# A nanobody against a Paenibacillus repressor

How do you grip a surface that is both greasy and charged? Our site, on a transcriptional repressor from Paenibacillus, sets leucines and aromatic rings among aspartates and arginines. A binder has to cover the former without stranding the latter. All structures and binding effects here are predictions, not measurements, and may be mistaken.

The target: MAMELDMALDKLKSTGVRMTPQRYAILSFLLQSMTHPTADEIYRALADRFPSMSVATVYNNLKVFIEAGLVRELTYGDDSSRFDADMSEHYHAICEHCGTIADFEFPPLTEIEVAAATHTGFQVHGHRMEVYGICSACAKRVSH

The starting nanobody, our first lead: EVQLVESGGGLVQAGGSLRLSCVASGITISDNFLAWYRQPPGNERDWVATIVREYTEYADSVKGRFTVSRDNAKNTLYLQMNSLEPEDTATYYCWDYDNDIWGQGTLVTVSS

The predicted pose of the binder on its target:
């Protein structure tokens, strides 16, 4: 957490994004979260400390973080967007039934970037990958 | 007892300087997100400056005139205020976000 915060602050400084108290609170909440909250969930968690802050303000600050490369917006199905402060390379598994998102570690799939560059001629700068399926809890319910 | 105590406020003429101190006791403020706020008479409390780790940020109205710093050995947050203007008249508060603790405030009055 301390190292992740240092990396986030360095990135914000390099991008010129101002670290206001509201922005720090949102980023700190996401860095400590074991879940992928929606903007509304972030707003509710912080409303007592920032009574004049609206849910729109939370979303606008999240967009600033997305543009800075600190936060990832996760949108699946008809559900509201969820947000993840991922300062390290992780992959995600998404439950198609309940929308649960689980992190998992796997070596970066660099071979796909090489193959893409070879096939398309692109200067490839990265990739994103998610896997889809049914979580263990939903698998039990679905089998009935 | 856990508290933050501001000091260094007072009466100063426009163009002058003051240095505010915020001494923490009962907690350690190193590495915490610390902020200065101010409340002008009859108005809401406004953000002034922030420090976390080595990063500082300022409200536009004070940028270039105010400097926030901290001395971890003395467990103290500072606000150096230069080129003071009458609009800077306010009660100044320090805030430790990580512990959610406010000081009692110190009054700064800037006369024309």
């Amino acid at each position: 957490m301390a190292m992740e915060l240092d990396m986030a602050l360095d990135k914000l400084k390099s991008t010129g994004v101002r670290m206001t108290p509201q922005r720090y609170a949102i980023l700190s909440f996401l860095l400590q979260s074991m879940t992928h909250p929606t903007a509304d969930e972030i707003y509710r968690a912080l409303a007592d400390r920032f009574p004049s802050m609206s849910v729109a303000t939370v979303y606008n600050n999240l967009k600033v973080f997305i543009e800075a490369g600190l936060v990832r917006e996760l949108t699946y199905g008809d559900d509201s967007s969820r947000f993840d402060a991922d300062m390290s390379e992780h992959y995600h598994a998404i439950c198609e039934h309940c929308g649960t998102i689980a992190d998992f570690e796997f070596p970066p799939l660099t071979e796909i970037e090489v193959a893409a560059a070879t096939h398309t001629g692109f200067q490839v700068h990265g990739h994103r990958m998610e896997v889809y399926g049914i979580c263990s809890a939903c698998a039990k319910r679905v089998s009935h | 007892e856990v508290q933050l105590v501001e000091s260094g406020g007072g009466l100063v003429q426009a163009g002058g300087s003051l240095r505010l101190s915020c001494v923490a006791s009962g907690i350690t403020i190193s590495d915490n997100f610390l902020a200065w706020y101010r409340q002008p008479p009859g108005n809401e409390r406004d953000w002034v400056a922030t420090i976390v780790r080595e990063y500082t940020e300022y409200a536009d109205s004070v940028k270039g005139r105010f400097t926030v710093s901290r001395d971890n050995a003395k467990n103290t947050l500072y606000l150096q205020m230069n080129s003071l203007e009458p609009e800077d008249t306010a009660t100044y508060y320090c805030w430790d976000y990580d512990n959610d603790i406010w000081g009692q405030g110190t009054l700064v009055t800037v006369s024309s």

Numbering runs sequentially along each chain, not by an antibody scheme. Every edit is made to the nanobody, and each mutant is built on the current lead and compared with it.

## The CDR loops and the target's helices

We begin with Arg53 to Asn in CDR2 and Asp100 to Tyr in CDR3. This mutant is far less likely to bind, by the model. Arg53 forms a salt bridge with the target's Asp6, and Asp100 with its Arg49. Neutral replacements can make neither, and no reliable pose emerges.

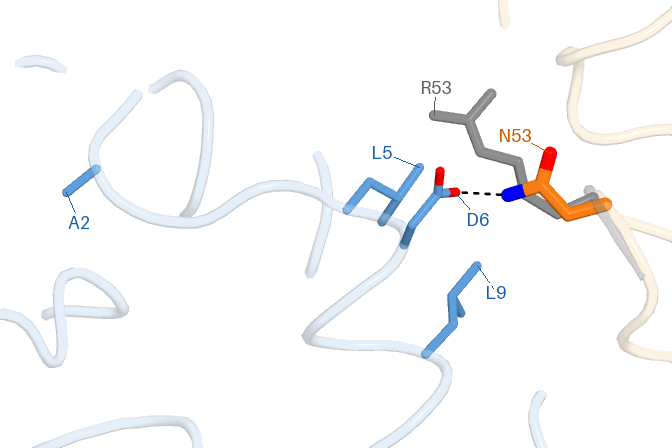
Arg53 to Asn near Asp6 and Leu9, with the old side chain gray, the new one orange and target residues blue. Each close-up shows one of several predicted models, with close polar atoms joined by dashes; some don't hold up in repeat predictions, and the text doesn't count them.

Tyr55 to Arg, in CDR2, is expected to hurt. The tyrosine lies against the target's Leu9, Asp10 and Lys13, hydrogen-bonding to Asp10. Arginine keeps only Lys13, a like charge, and reaches the backbone of Val17, apparently a poor trade.

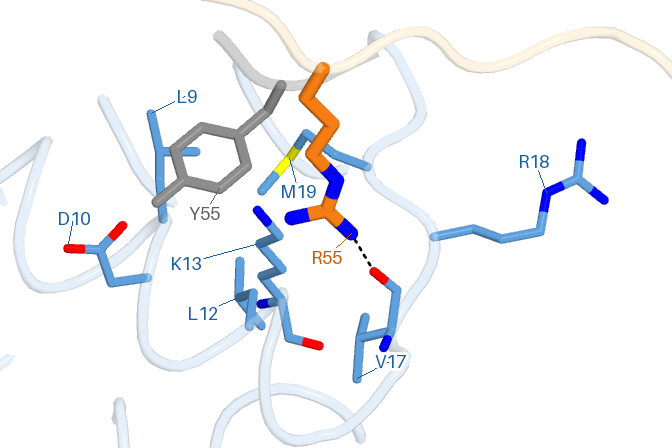
Tyr55 to Arg beside the target's Leu9, Asp10, Lys13 and Val17.

Now take Phe33 to Ile in CDR1 with Tyr97 to Glu. The pair underperforms badly in silico. Phe33 covers the target's Pro21 and Tyr24, while Tyr97 spans its Tyr24, Ala25, Arg49 and Phe50. Without these rings the placement becomes uncertain, though we cannot apportion the blame.

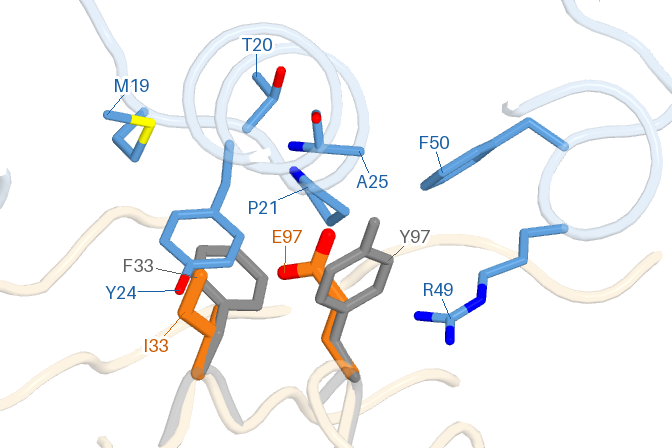
Tyr97 to Glu and Phe33 to Ile, overlaid on the lead's pose, near the target's Pro21, Tyr24 and Phe50.

Arg53 to Lys, Tyr55 to Asn and Asp98 to Met together are expected to hurt greatly. No trustworthy complex results. Lysine preserves the charge and Asp98 only grazes the target, so losing the tyrosine's broad contact is one plausible cause.

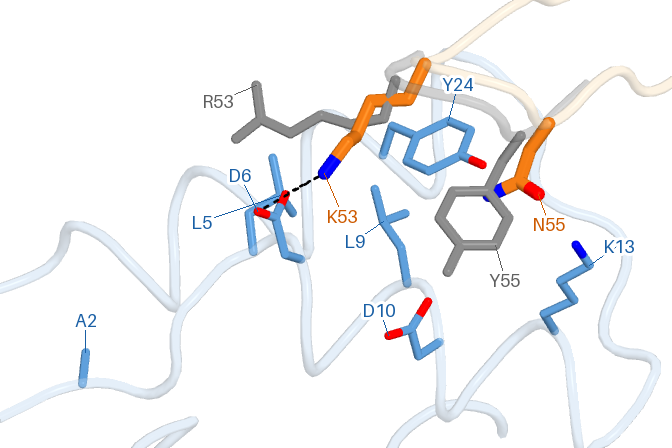
Tyr55 to Asn and Arg53 to Lys near the target's Asp6, Leu9 and Asp10.

## Around the target's Arg18 loop

With Tyr58 to Gly, in CDR2, the nanobody is more likely to bind, by the model. This position hydrogen-bonds to the target's Arg18 through its backbone, which glycine does equally. The contacts don't explain the gain, but Gly58 joins the current lead.

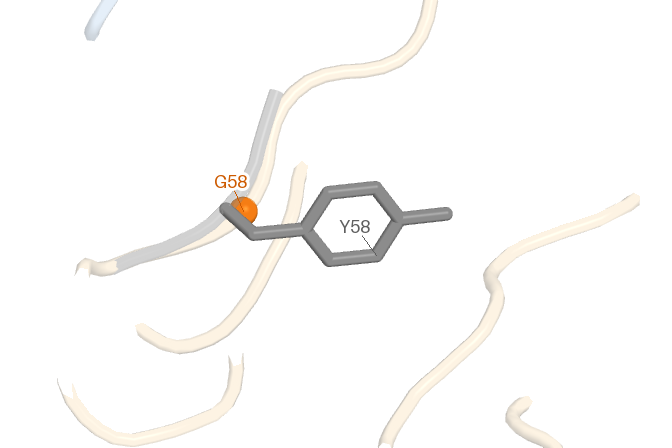
Tyr58 to Gly, with no target residue close enough to draw.

Next come Phe33 to Leu, Glu57 to Pro and Tyr97 to Leu, which underperform severely in silico. Both rings go again, along with Glu57's salt bridge to the target's Arg18, and proline also constrains the backbone. The model finds no convincing arrangement.

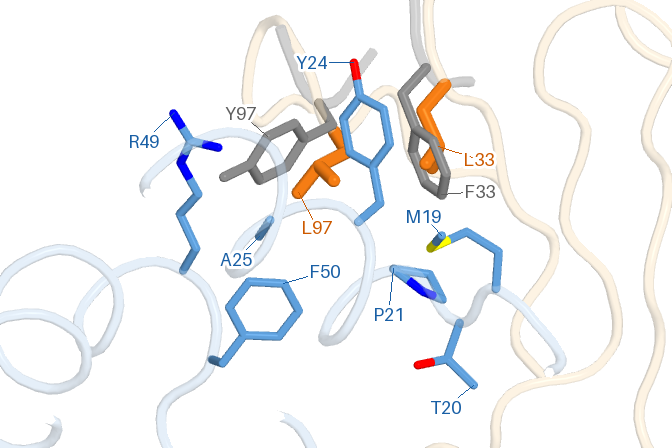
Tyr97 to Leu and Phe33 to Leu near the target's Pro21, Tyr24 and Phe50.

Thr50 to Val, Glu57 to Asp and Asp100 to Asn are together expected to help. Valine keeps threonine's contact with the target's Pro21, offering a wholly nonpolar surface. Asp57 retains the bridge to the target's Arg18 and adds a hydrogen bond to its Met19 backbone. Asn100 gives up the bridge to the target's Arg49, while the backbone of our Asp98 gains a hydrogen bond there. All three edits carry forward, with the credit unassigned.

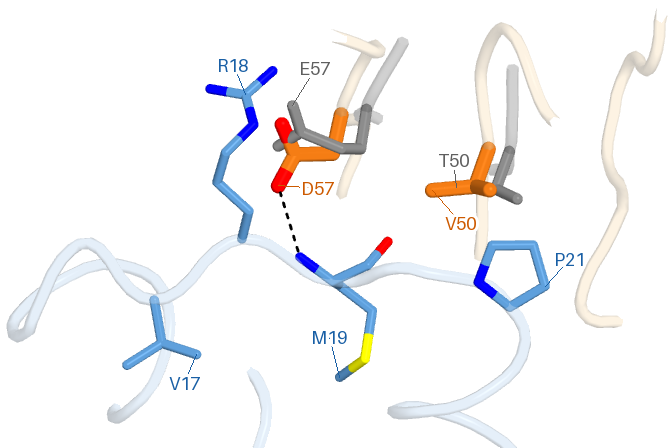
Glu57 to Asp and Thr50 to Val beside the target's Arg18, Met19 and Pro21.

Tyr55 to Leu performs about the same in silico. In the current lead, the tyrosine rests on the target's Leu9 and Met19. Leucine keeps only Met19, which our Asp57 now touches too, perhaps compensating. We keep tyrosine.

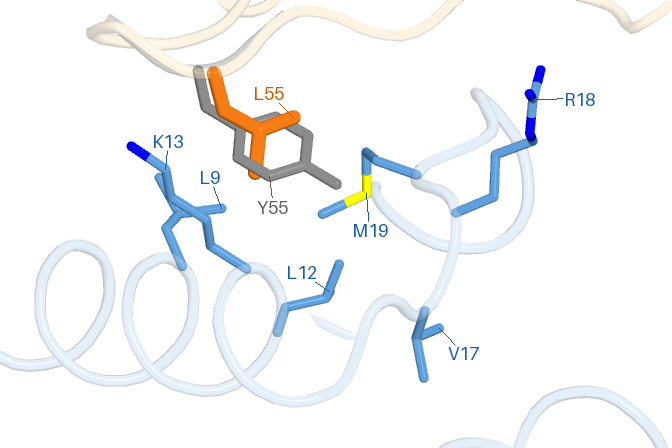
Tyr55 to Leu near the target's Leu9 and Met19.

Reversing an earlier edit, Asp57 to Glu is expected to make little difference. Either acid pairs with the target's Arg18, and the hydrogen bond to its Met19 backbone passes to our Tyr55. Asp57 stays, but the earlier gain probably owed more to Val50 or Asn100.

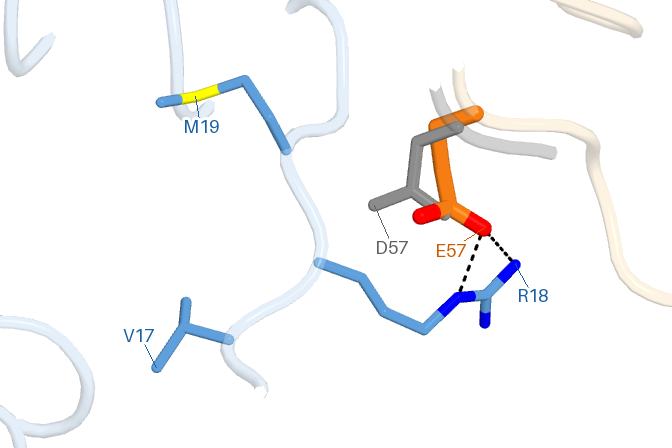
Asp57 to Glu beside the target's Arg18 and Met19.

## The two flanks, at Asp6 and Arg49 of the target

Combine Arg53 to Trp, Tyr97 to Leu and Asn100 to Asp, and the mutant is much less likely to bind, by the model. Tryptophan trades the bridge to the target's Asp6 for a touch on its Ala2. Leucine reaches the target's Pro21 and Tyr24 but no longer covers Ala25, Arg49 or Phe50. Restoring Asp100's salt bridge evidently cannot make up for this.

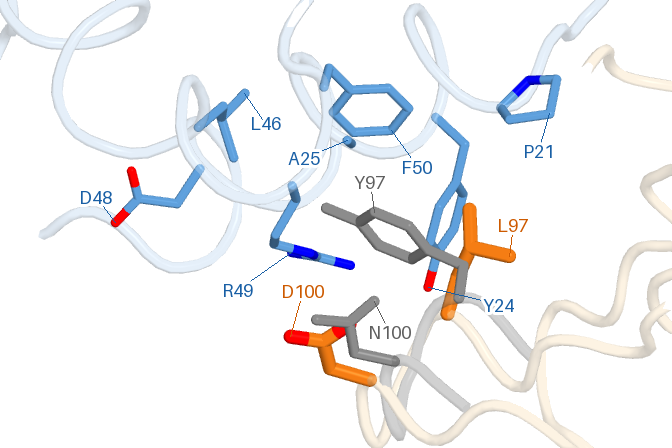
Tyr97 to Leu and Asn100 to Asp near the target's Tyr24, Arg49 and Phe50.

Tyr55 to Arg with Asn100 to Trp underperforms in silico. Arginine merely brushes the target's Leu9 and Lys13, and tryptophan, like asparagine, leans on its Arg49. Meanwhile our Asp57 loses its salt bridge, and our Trp95 comes away from the target's Arg49 and Phe50. Both flanks seem to loosen.

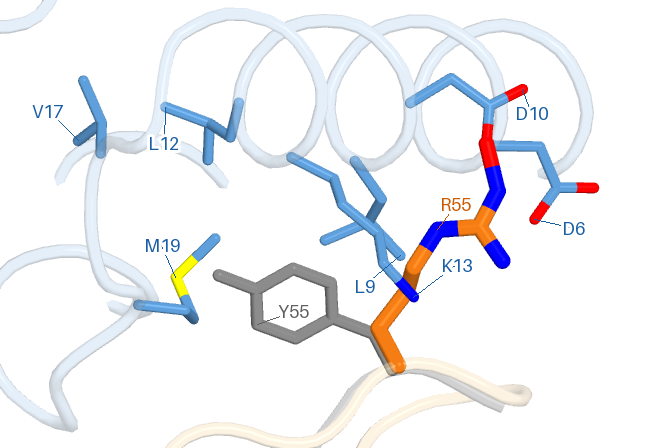
Tyr55 to Arg near the target's Leu9 and Lys13.

## CDR2 and the surface around the target's Met19

Ala59 to Phe leaves the nanobody about as likely to bind, by the model. Small or large, this side chain only skims the target's Arg18, so it probably sits at the margin. Alanine stays.

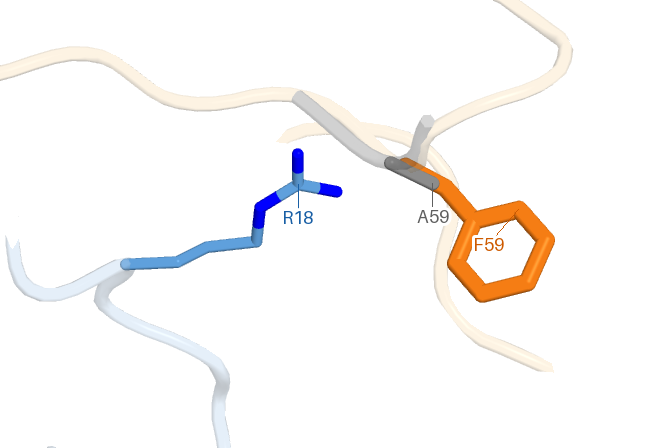
Ala59 to Phe near the target's Arg18.

Asp57 to Tyr is expected neither to help nor to hurt. The ring lies along the target's Arg18 and Met19, giving up the salt bridge and hydrogen bond. Our Lys63 also no longer sits near the like-charged Arg18, which may offset the loss. We keep aspartate, though its charge looks dispensable.

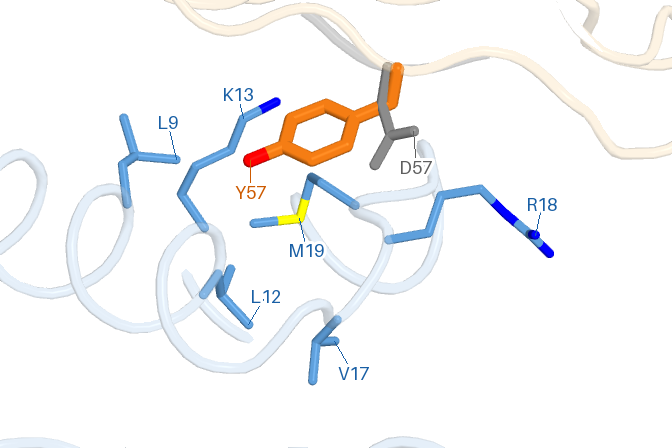
Asp57 to Tyr beside the target's Arg18 and Met19.

Val52 to Tyr with Tyr55 to Arg outperforms the current lead in silico. Valine touches the target's Leu9 and Tyr24, and the larger ring extends this to Leu5 and Met19. Arg55 keeps contact with the target's Leu9 and Met19 and forms salt bridges with its Asp6 and Asp10, although our Asp57 loses its own bridge.

Arginine here accompanied worse predictions when position 52 was valine. Perhaps Tyr52 fills the hydrophobic patch and steers it toward the acids, but Tyr52 is never tested alone. Both edits carry forward.

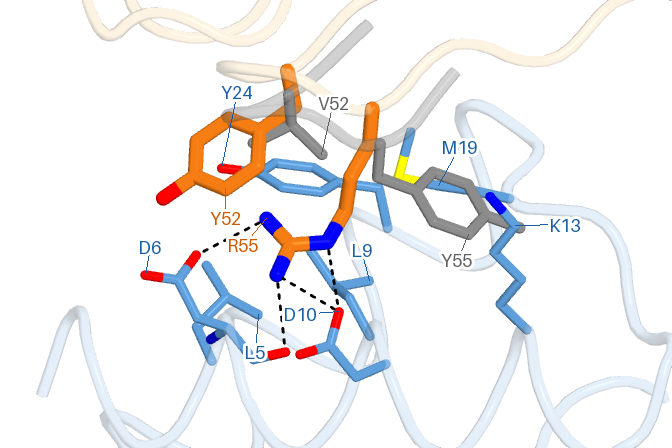
Tyr55 to Arg and Val52 to Tyr among the target's Leu5, Asp6, Leu9, Asp10 and Met19.

Phe33 to Trp with Arg55 to Tyr is expected to hurt substantially. No dependable pose appears. Tyrosine cannot make Arg55's salt bridges, and tryptophan may be too bulky where Phe33 meets the target's Met19, Pro21 and Tyr24. Either could be responsible.

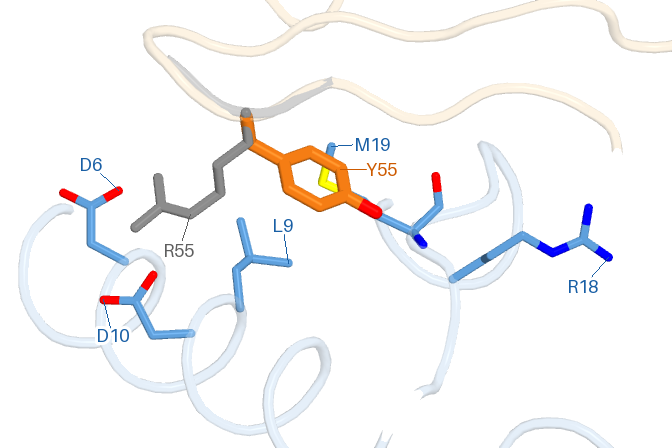
Arg55 to Tyr, overlaid on the lead's pose, near the target's Asp6 and Asp10.

Asp57 to Tyr, Gly58 to Gln and Trp95 to Met give a mutant far less likely to bind, by the model. Tyr57 keeps only the target's Met19, Gln58 loses the backbone hydrogen bond to its Arg18, and Met95 abandons its Arg49 and Phe50. Since Tyr57 was tolerated in an earlier lead, suspicion falls mainly on the other edits.

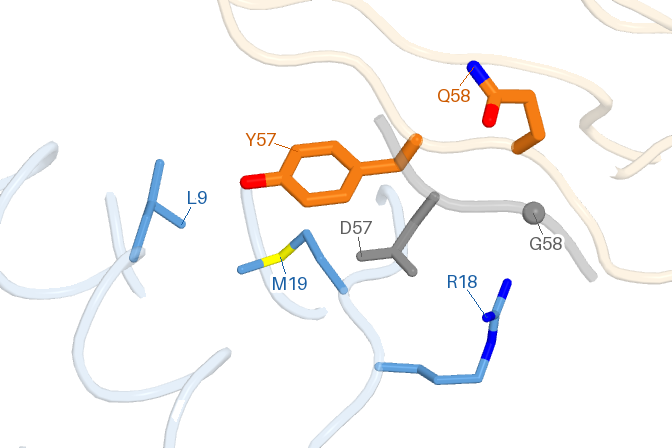
Asp57 to Tyr and Gly58 to Gln beside the target's Arg18 and Met19.

## What this target wants

The best design carries Val50, Tyr52, Arg55, Asp57, Gly58 and Asn100. It far outperforms the start in silico, with a confidently predicted interface.

Its sequence: EVQLVESGGGLVQAGGSLRLSCVASGITISDNFLAWYRQPPGNERDWVAVIYRERTDGADSVKGRFTVSRDNAKNTLYLQMNSLEPEDTATYYCWDYDNNIWGQGTLVTVSS

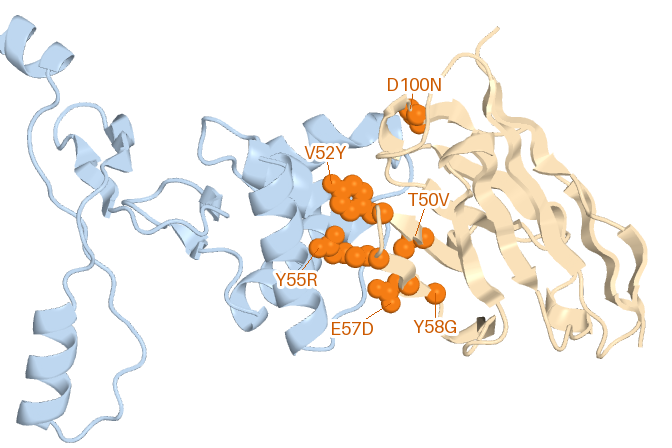
The final complex, target pale blue and nanobody pale orange, with side chains that differ from the start as orange spheres.

The predictions favor a largely aromatic center. The nanobody's Phe33, Tyr37, Trp47 and Val50 surround the target's Pro21, Tyr52 covers its Leu5, Leu9, Met19 and Tyr24, and Trp95 and Tyr97 meet its Arg49 and Phe50.

At the edges, they favor arginine at 53 facing the target's Asp6, and at 55 facing Asp6 and Asp10 when Tyr52 is alongside. Near the target's Arg18, they favor glycine at 58, and the nanobody's Asp60 supplies a salt bridge. Position 57 accepts an acid or tyrosine, 59 takes alanine or phenylalanine, and 100 can be neutral.

They argue against Arg55 beside Val52, and against replacing Phe33, Arg53, Trp95 or Tyr97, although those four were only ever changed in combination with other edits.